# Fitting an antibody to a BolA family protein

How can one binding surface satisfy both oily and charged partners? This site, on a bacterial BolA family transcriptional regulator, sets nonpolar helix and strand residues beside lysine, arginine and acidic loops. Covering nonpolar groups is generally favorable, but burying a charge is costly unless something pairs with it.

Target sequence: MAMTIEEIEQFIITAVPDAKIEVTDMGGDGEHYSAVVTAASFKGLSRLAQHRLVYDAFGGRMGEELHALKLTTRIAE

Starting antibody Fv: VH: EVQLQESGPSLVKPSQTLSLTCSVTGDSITNDRLSWIRKFPGNKLEYMGYILRSGSAFYHPSLKSRISITRDTSKNQHYLQLSSVTTEDTATYYCANRNFDYWGEGTLVTVSA VL: DIVLTQSPATLSVTPGDSVSLSCRASQSVFMFLHWYQQKSHESPRLLIKYAEILESGIPSRFSGSGSGTDFTLSINSVETEDFGMYFCQQILENPSTFGGGTKLEIK

Computed backbone of the complex, before any changes:
Amino acid sequence: MAMTIEEIEQFIITAVPDAKIEVTDMGGDGEHYSAVVTAASFKGLSRLAQHRLVYDAFGGRMGEELHALKLTTRIAE
Amino acid sequence: EVQLQESGPSLVKPSQTLSLTCSVTGDSITNDRLSWIRKFPGNKLEYMGYILRSGSAFYHPSLKSRISITRDTSKNQHYLQLSSVTTEDTATYYCANRNFDYWGEGTLVTVSA
Amino acid sequence: DIVLTQSPATLSVTPGDSVSLSCRASQSVFMFLHWYQQKSHESPRLLIKYAEILESGIPSRFSGSGSGTDFTLSINSVETEDFGMYFCQQILENPSTFGGGTKLEIK
Repeated sequence: MAMTIEEIEQFIITAVPDAKIEVTDMGGDGEHYSAVVTAASFKGLSRLAQHRLVYDAFGGRMGEELHALKLTTRIAE
Repeated sequence: EVQLQESGPSLVKPSQTLSLTCSVTGDSITNDRLSWIRKFPGNKLEYMGYILRSGSAFYHPSLKSRISITRDTSKNQHYLQLSSVTTEDTATYYCANRNFDYWGEGTLVTVSA
Repeated sequence: DIVLTQSPATLSVTPGDSVSLSCRASQSVFMFLHWYQQKSHESPRLLIKYAEILESGIPSRFSGSGSGTDFTLSINSVETEDFGMYFCQQILENPSTFGGGTKLEIK
């Protein structure tokens, strides 16, 4: 079963509790998502480290319930 | 275990419609997303499009005017139709499951006068 | 469309050699890249998913690395059954696209 927007948000907020999250279903297919994640806890992390923190939230679900997620991370001030 | 098998004519004349069937067996989640991919002579792969569990289909923009992907969930079958074919549509056609870990054996379709 | 460029086009090796195959994306695909093997008269076989994860049943001599735009498939100590075509695929954005392939052939 494909992951919903709400489930994607829940996995991210669990891993990054201070995040503000905006998830878009690119093209409405439930398979290709885009997320913008803004968090103060990203401060001091490289963009690669910020992305790793978010992608790790999904663990082994990448390739199971979550097919593709384009990611933009931002530091909250 | 999932098994996929393509079927349909091996020879189609130019301007006709190519029609292929993908039969899915061996898994209770047989109506999940299914993709159609083709391999041209010279080993170039092209992702043609897919159909979702919901029945909504998504198509490669270059094919959008000529392609239709549909399904019959009661038969666990998916269908590819490609209209107005030319010799450039000669290829081996594959279906593949959501995660691309299962592919059909492929069927060679030749478009020739 | 995201273009994937594979190099080299052909790689001639002796069994026992270790090799690396390159896939370069025209824009970042993060880790959303798969690797396939396709032997003559066979369907593509998924080897590596999400850049680095070995598919179940694939020998451990295969490995994948990279993220963003530069990806590598490595085969440690090539065996005779490894000869054939290798393709990369990005699954981040529609339309999904494939590289042009690398032919691994016996020297």

Every structure and binding outcome here is a computed prediction, not an assay result. Antibody residues carry H: for the heavy chain or L: for the light chain, numbered sequentially along each; unprefixed residues belong to the target. Each variant is built on and compared with the reference, the best design so far.

## CDR-L3 and the neighboring loops

Q: What does L to Q at position L:92 do?

A: Computed binding goes down sharply. L:L92 rests against K70, whereas the glutamine variant cannot be placed reliably on the target. Lysine has a hydrocarbon stem, which may suit a nonpolar neighbor better than an amide.

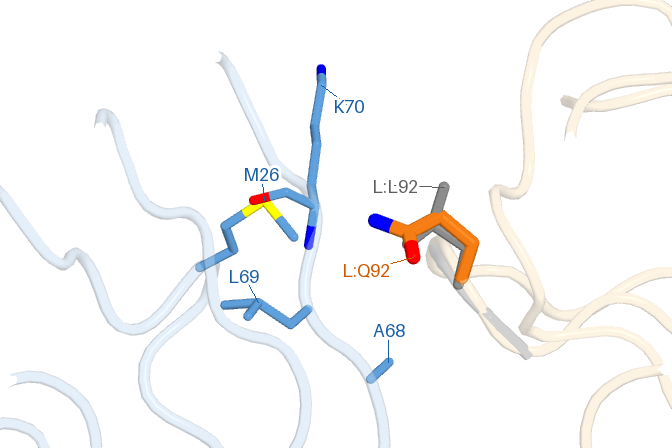
L to Q at L:92 near A68, L69 and K70, with the old side chain gray, the new one orange and target residues blue. Dashes in these pictures mark polar contacts in a single prediction; some don't hold up in repeat predictions, and the text doesn't count them.

Q: What about L to F at position H:52 together with I to T at position L:91?

A: The predicted effect is negative. H:L52 touches D29, while the phenylalanine meets E31 instead. Threonine keeps isoleucine's contact with H67 but offers less nonpolar surface. Either mutation could be responsible.

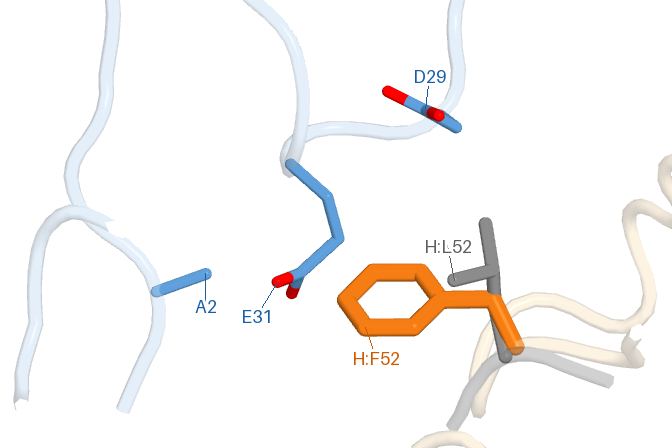
L to F at H:52 beside A2, D29 and E31.

Q: How does F to E at position L:32 fare alongside L to F at position L:92?

A: This variant is much less likely to bind, by the model, and its placement is uncertain. L:F32 originally nestles among Y55, M62, A68 and L69, a poor setting for a charge. The larger ring replacing L:L92 beside K70 may also interfere.

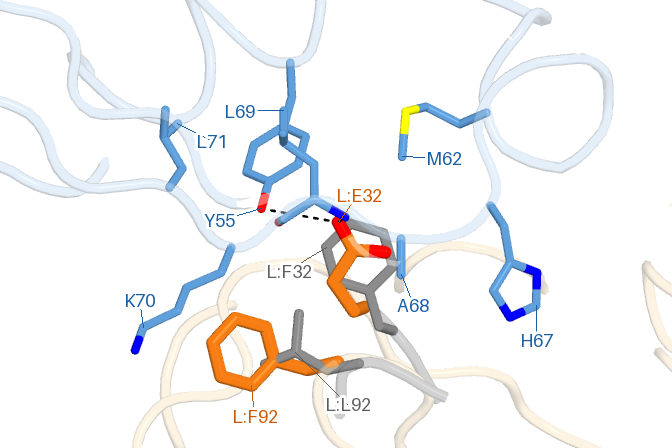
F to E at L:32 and L to F at L:92, with Y55, M62, L69 and K70.

## The helix face, the acidic loops and the strand

Q: What follows from F to M at position L:30?

A: Computed binding goes down. Methionine reaches the same partners as L:F30, namely H51, Y55, K70 and L71, so the contacts alone do not explain the loss. A flat, rigid ring may fit them more closely than a flexible chain.

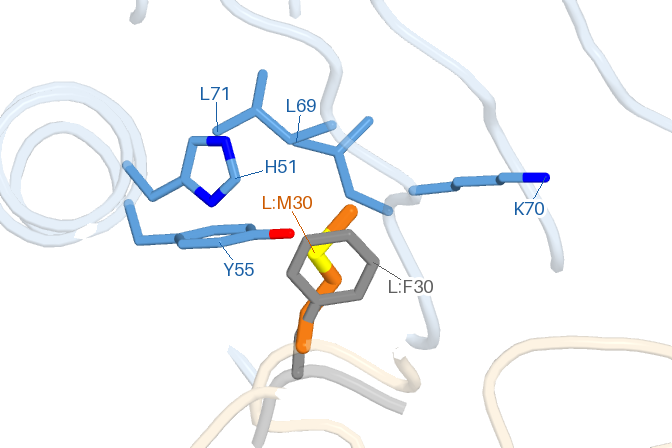
F to M at L:30 among H51, Y55, K70 and L71.

Q: What happens with R to K at position H:98?

A: The predicted effect is about neutral. H:R98 lies against E31, forms a salt bridge with it and hydrogen-bonds to the E64 backbone. Lysine retains only the backbone bond. That salt bridge appears dispensable, perhaps because H:R33 also pairs with E31. The reference keeps arginine.

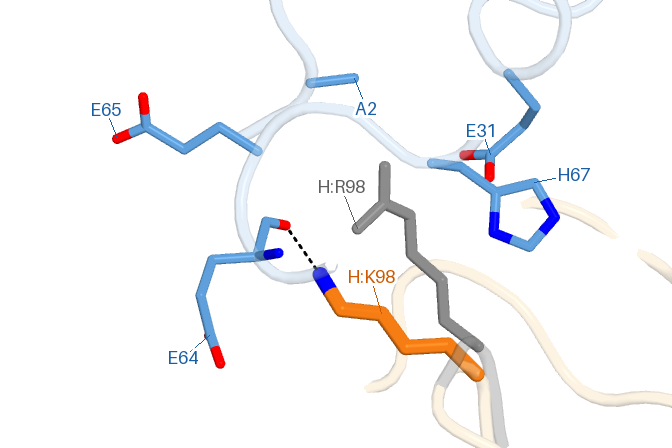
R to K at H:98 near E31, E64 and H67.

Q: And L to Y at position L:92?

A: The predicted effect is strongly negative. Leucine's contact with K70 gives way to a complex with no dependable arrangement. Tyrosine may be too bulky or too polar for this spot.

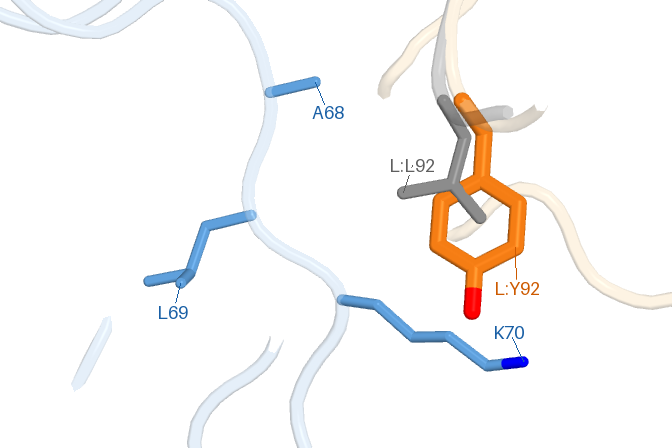
L to Y at L:92, overlaid on the earlier design's pose, with A68, L69 and K70.

Q: Where does M to I at position L:31 lead?

A: The variant is less likely to bind, by the model. Both side chains touch Y55, leaving no obvious explanation. Possibly unbranched methionine adapts better to the ring.

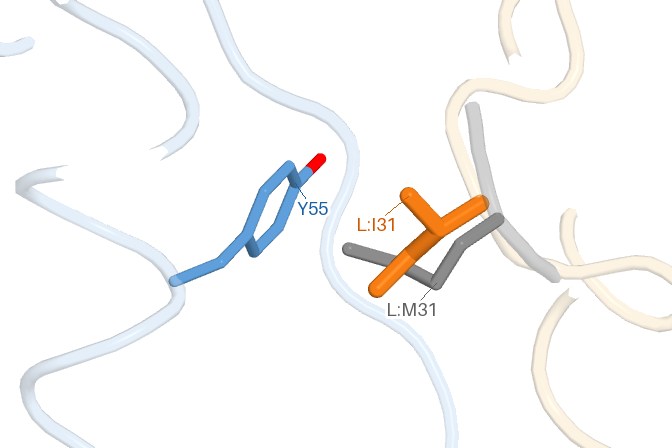
M to I at L:31 beside Y55.

## CDR-H2 and the light-chain loops

Q: What comes of L to V at position H:52 with L to I at position L:92?

A: Computed binding goes up, and this variant becomes the reference. L:I92 keeps the K70 contact and adds L69. The shorter H:V52 only grazes D29 and E31, and H:R98 no longer lies snugly against E31. Better nonpolar contact with the strand is a plausible cause, but neither mutation is tested alone.

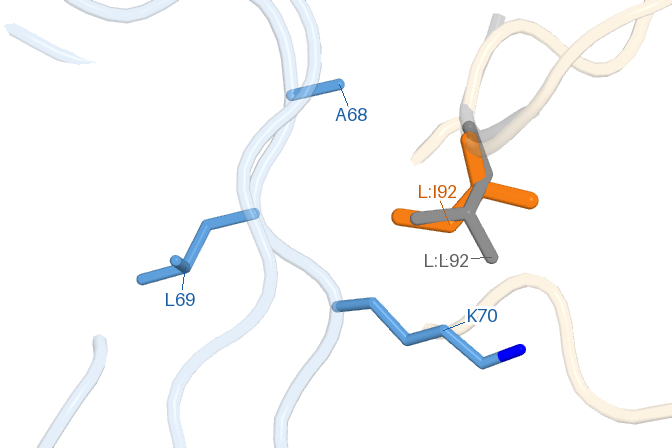
L to I at L:92 next to A68, L69 and K70.

Q: What about Y to L at position H:50 with F to L at position L:32?

A: The model finds binding much less likely and settles on no reliable complex. Leucine cannot make the hydrogen bond that H:Y50 gives D29, and it offers less surface than L:F32 to Y55, M62, A68 and L69. The two effects cannot be separated.

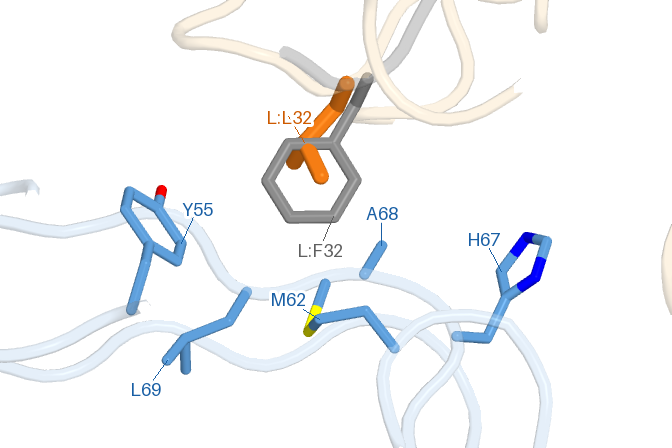
F to L at L:32 among Y55, M62, A68 and L69.

## CDR-L1, CDR-L2 and their surroundings

Q: How does F to S at position L:30 turn out?

A: Computed binding falls steeply. Serine hydrogen-bonds to Y55 but gives up the ring's contacts with H51, K70 and L71, and L:I92 loses L69. The polar bond apparently cannot repay the lost nonpolar surface.

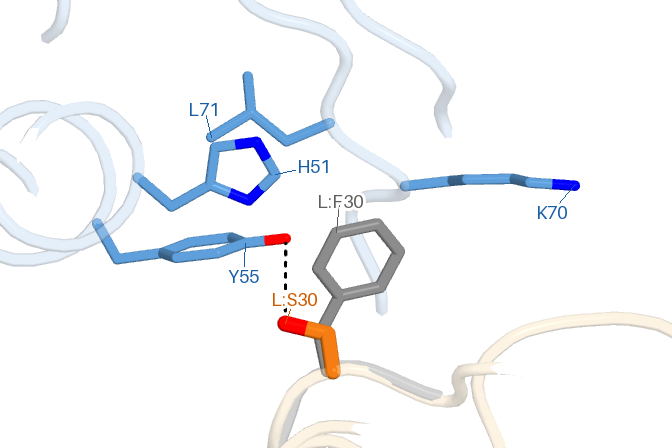
F to S at L:30 with H51, Y55, K70 and L71.

Q: What does Y to A at position L:50 do?

A: The predicted effect is strongly positive, making this the new reference. L:Y50 touches M62 and G63 and hydrogen-bonds to the H67 backbone; alanine keeps only M62. H:R33 also loses its hydrogen bond to H67. However, H:R53 now meets M1, while H:R98 reaches A2 and bonds to the E65 backbone. Removing the ring may let the antibody settle more comfortably against the target's loops.

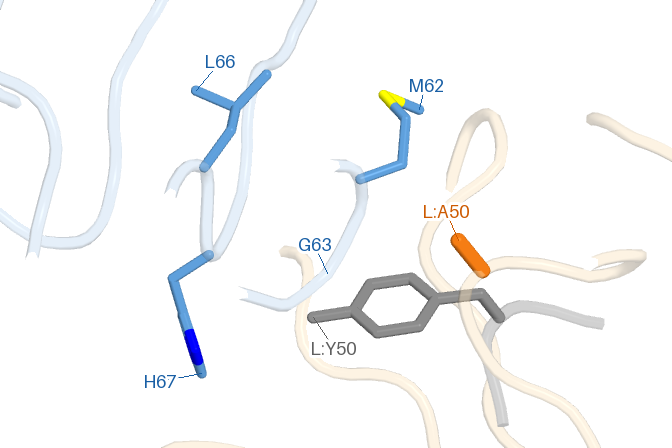
Y to A at L:50 near M62, G63, L66 and H67.

Q: How about F to I at position L:30?

A: Binding becomes far less likely, by the model. Isoleucine retains Y55 and K70 but misses H51 and L71, suggesting that nonpolar character alone is insufficient. L:I91 gains G63 and L:E93 presses closer to K70, but the salt bridge from L:E52 to R52 disappears, as do the contacts of H:R33 with H67 and H:V52 with E31.

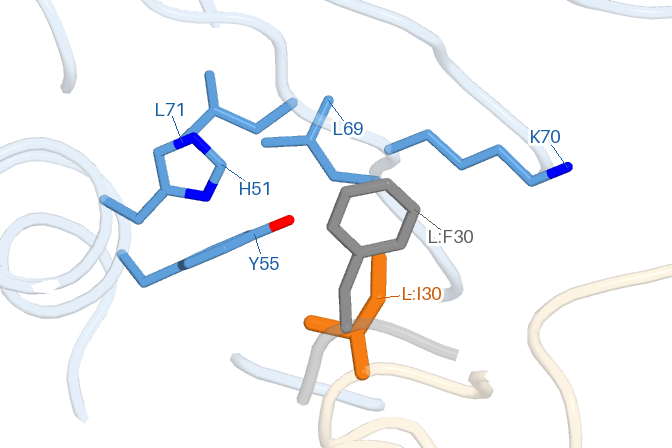
F to I at L:30 facing H51, Y55, K70 and L71.

Q: What results from V to A at position H:52 with F to G at position L:30?

A: Computed binding drops a long way. Alanine loses valine's E31 contact, and glycine merely brushes Y55 where the ring spanned helix and strand. H:R33 trades its E31 salt bridge for other contacts, while H:R53 leaves M1 and H:F58 leaves D29. The missing ring is a likely contributor, though H:A52 may share the cost.

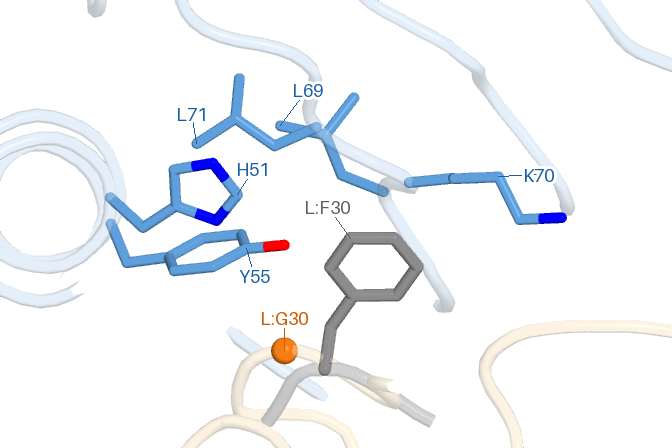
F to G at L:30 with H51, Y55, K70 and L71.

Q: What is the effect of F to L at position L:30?

A: It is predicted to be strongly negative. Like isoleucine, leucine holds Y55 and K70 without reaching H51 or L71. L:E93 gains close contact with K70, but L:F32 loses G63. Leucine seems too short to bridge this patch.

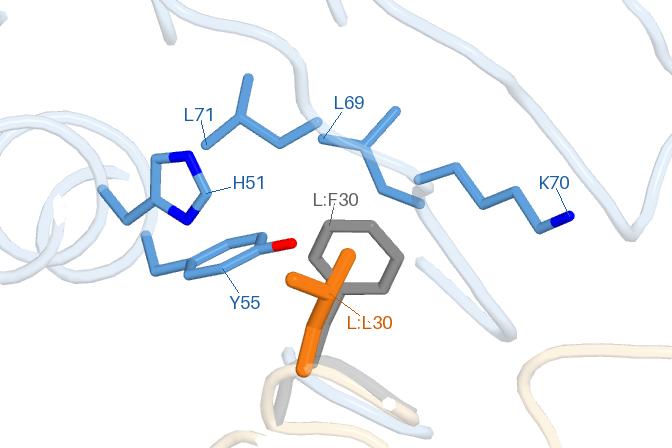
F to L at L:30 opposite H51, Y55, K70 and L71.

Q: What happens when F to S at position L:30 joins I to L at position L:92?

A: Computed binding goes down heavily. Serine touches and hydrogen-bonds to Y55 but abandons the ring's other partners. Leucine keeps L69 and K70 while losing A68, a contact that isoleucine makes in this reference. Serine alone is very costly in the earlier variant, so leucine's share is unclear.

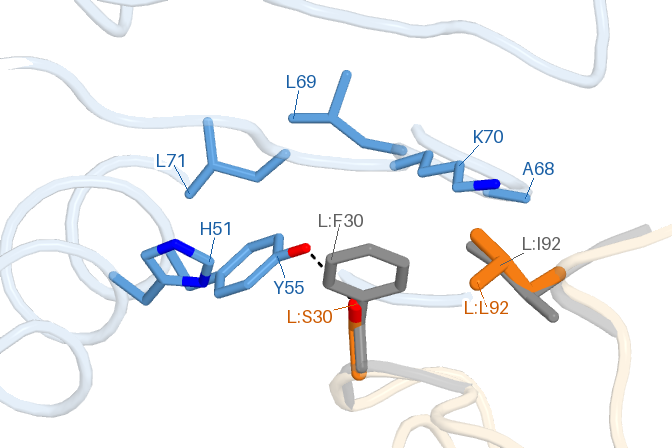
F to S at L:30 and I to L at L:92, with H51, Y55, A68 and K70.

## The whole interface

The best design carries L to V at H:52, L to I at L:92 and Y to A at L:50. It is much more likely to bind than the start, by the model, and its interface is predicted with confidence.

Final antibody Fv: VH: EVQLQESGPSLVKPSQTLSLTCSVTGDSITNDRLSWIRKFPGNKLEYMGYIVRSGSAFYHPSLKSRISITRDTSKNQHYLQLSSVTTEDTATYYCANRNFDYWGEGTLVTVSA VL: DIVLTQSPATLSVTPGDSVSLSCRASQSVFMFLHWYQQKSHESPRLLIKAAEILESGIPSRFSGSGSGTDFTLSINSVETEDFGMYFCQQIIENPSTFGGGTKLEIK

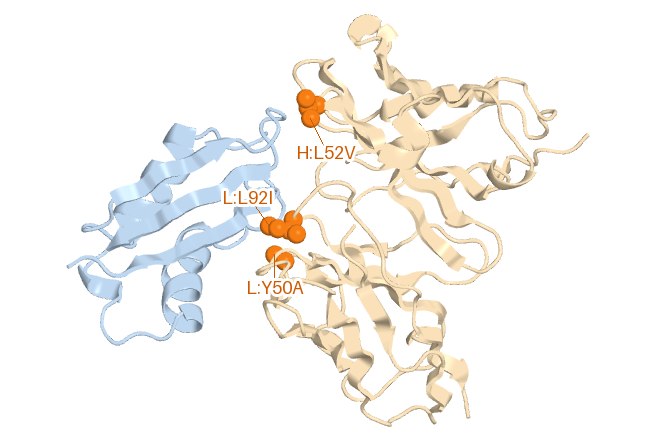
The final complex, with the target pale blue, the binder pale orange and side chains that differ from the start as orange spheres.

What does this target want? The predictions favor phenylalanine at L:30, spanning H51, Y55, K70 and L71, and methionine over isoleucine at L:31. L:F32 covers the patch around Y55 and M62, although its replacements fare badly only in tests with a second mutation. L:92 suits a branched aliphatic side chain against the strand, and L:50 suits small alanine over tyrosine.

Around this core, the favored design pairs H:R33 with E31, H:Y50 with D29, L:E93 with K70, L:E52 with R52 and L:K49 with E64, though these pairs are not individually tested. H:98 accepts arginine or lysine, and H:52 accommodates valine. The predictions argue against giving up the ring at L:30, placing glutamine or tyrosine at L:92, or keeping a bulky residue at L:50 merely because it makes a hydrogen bond.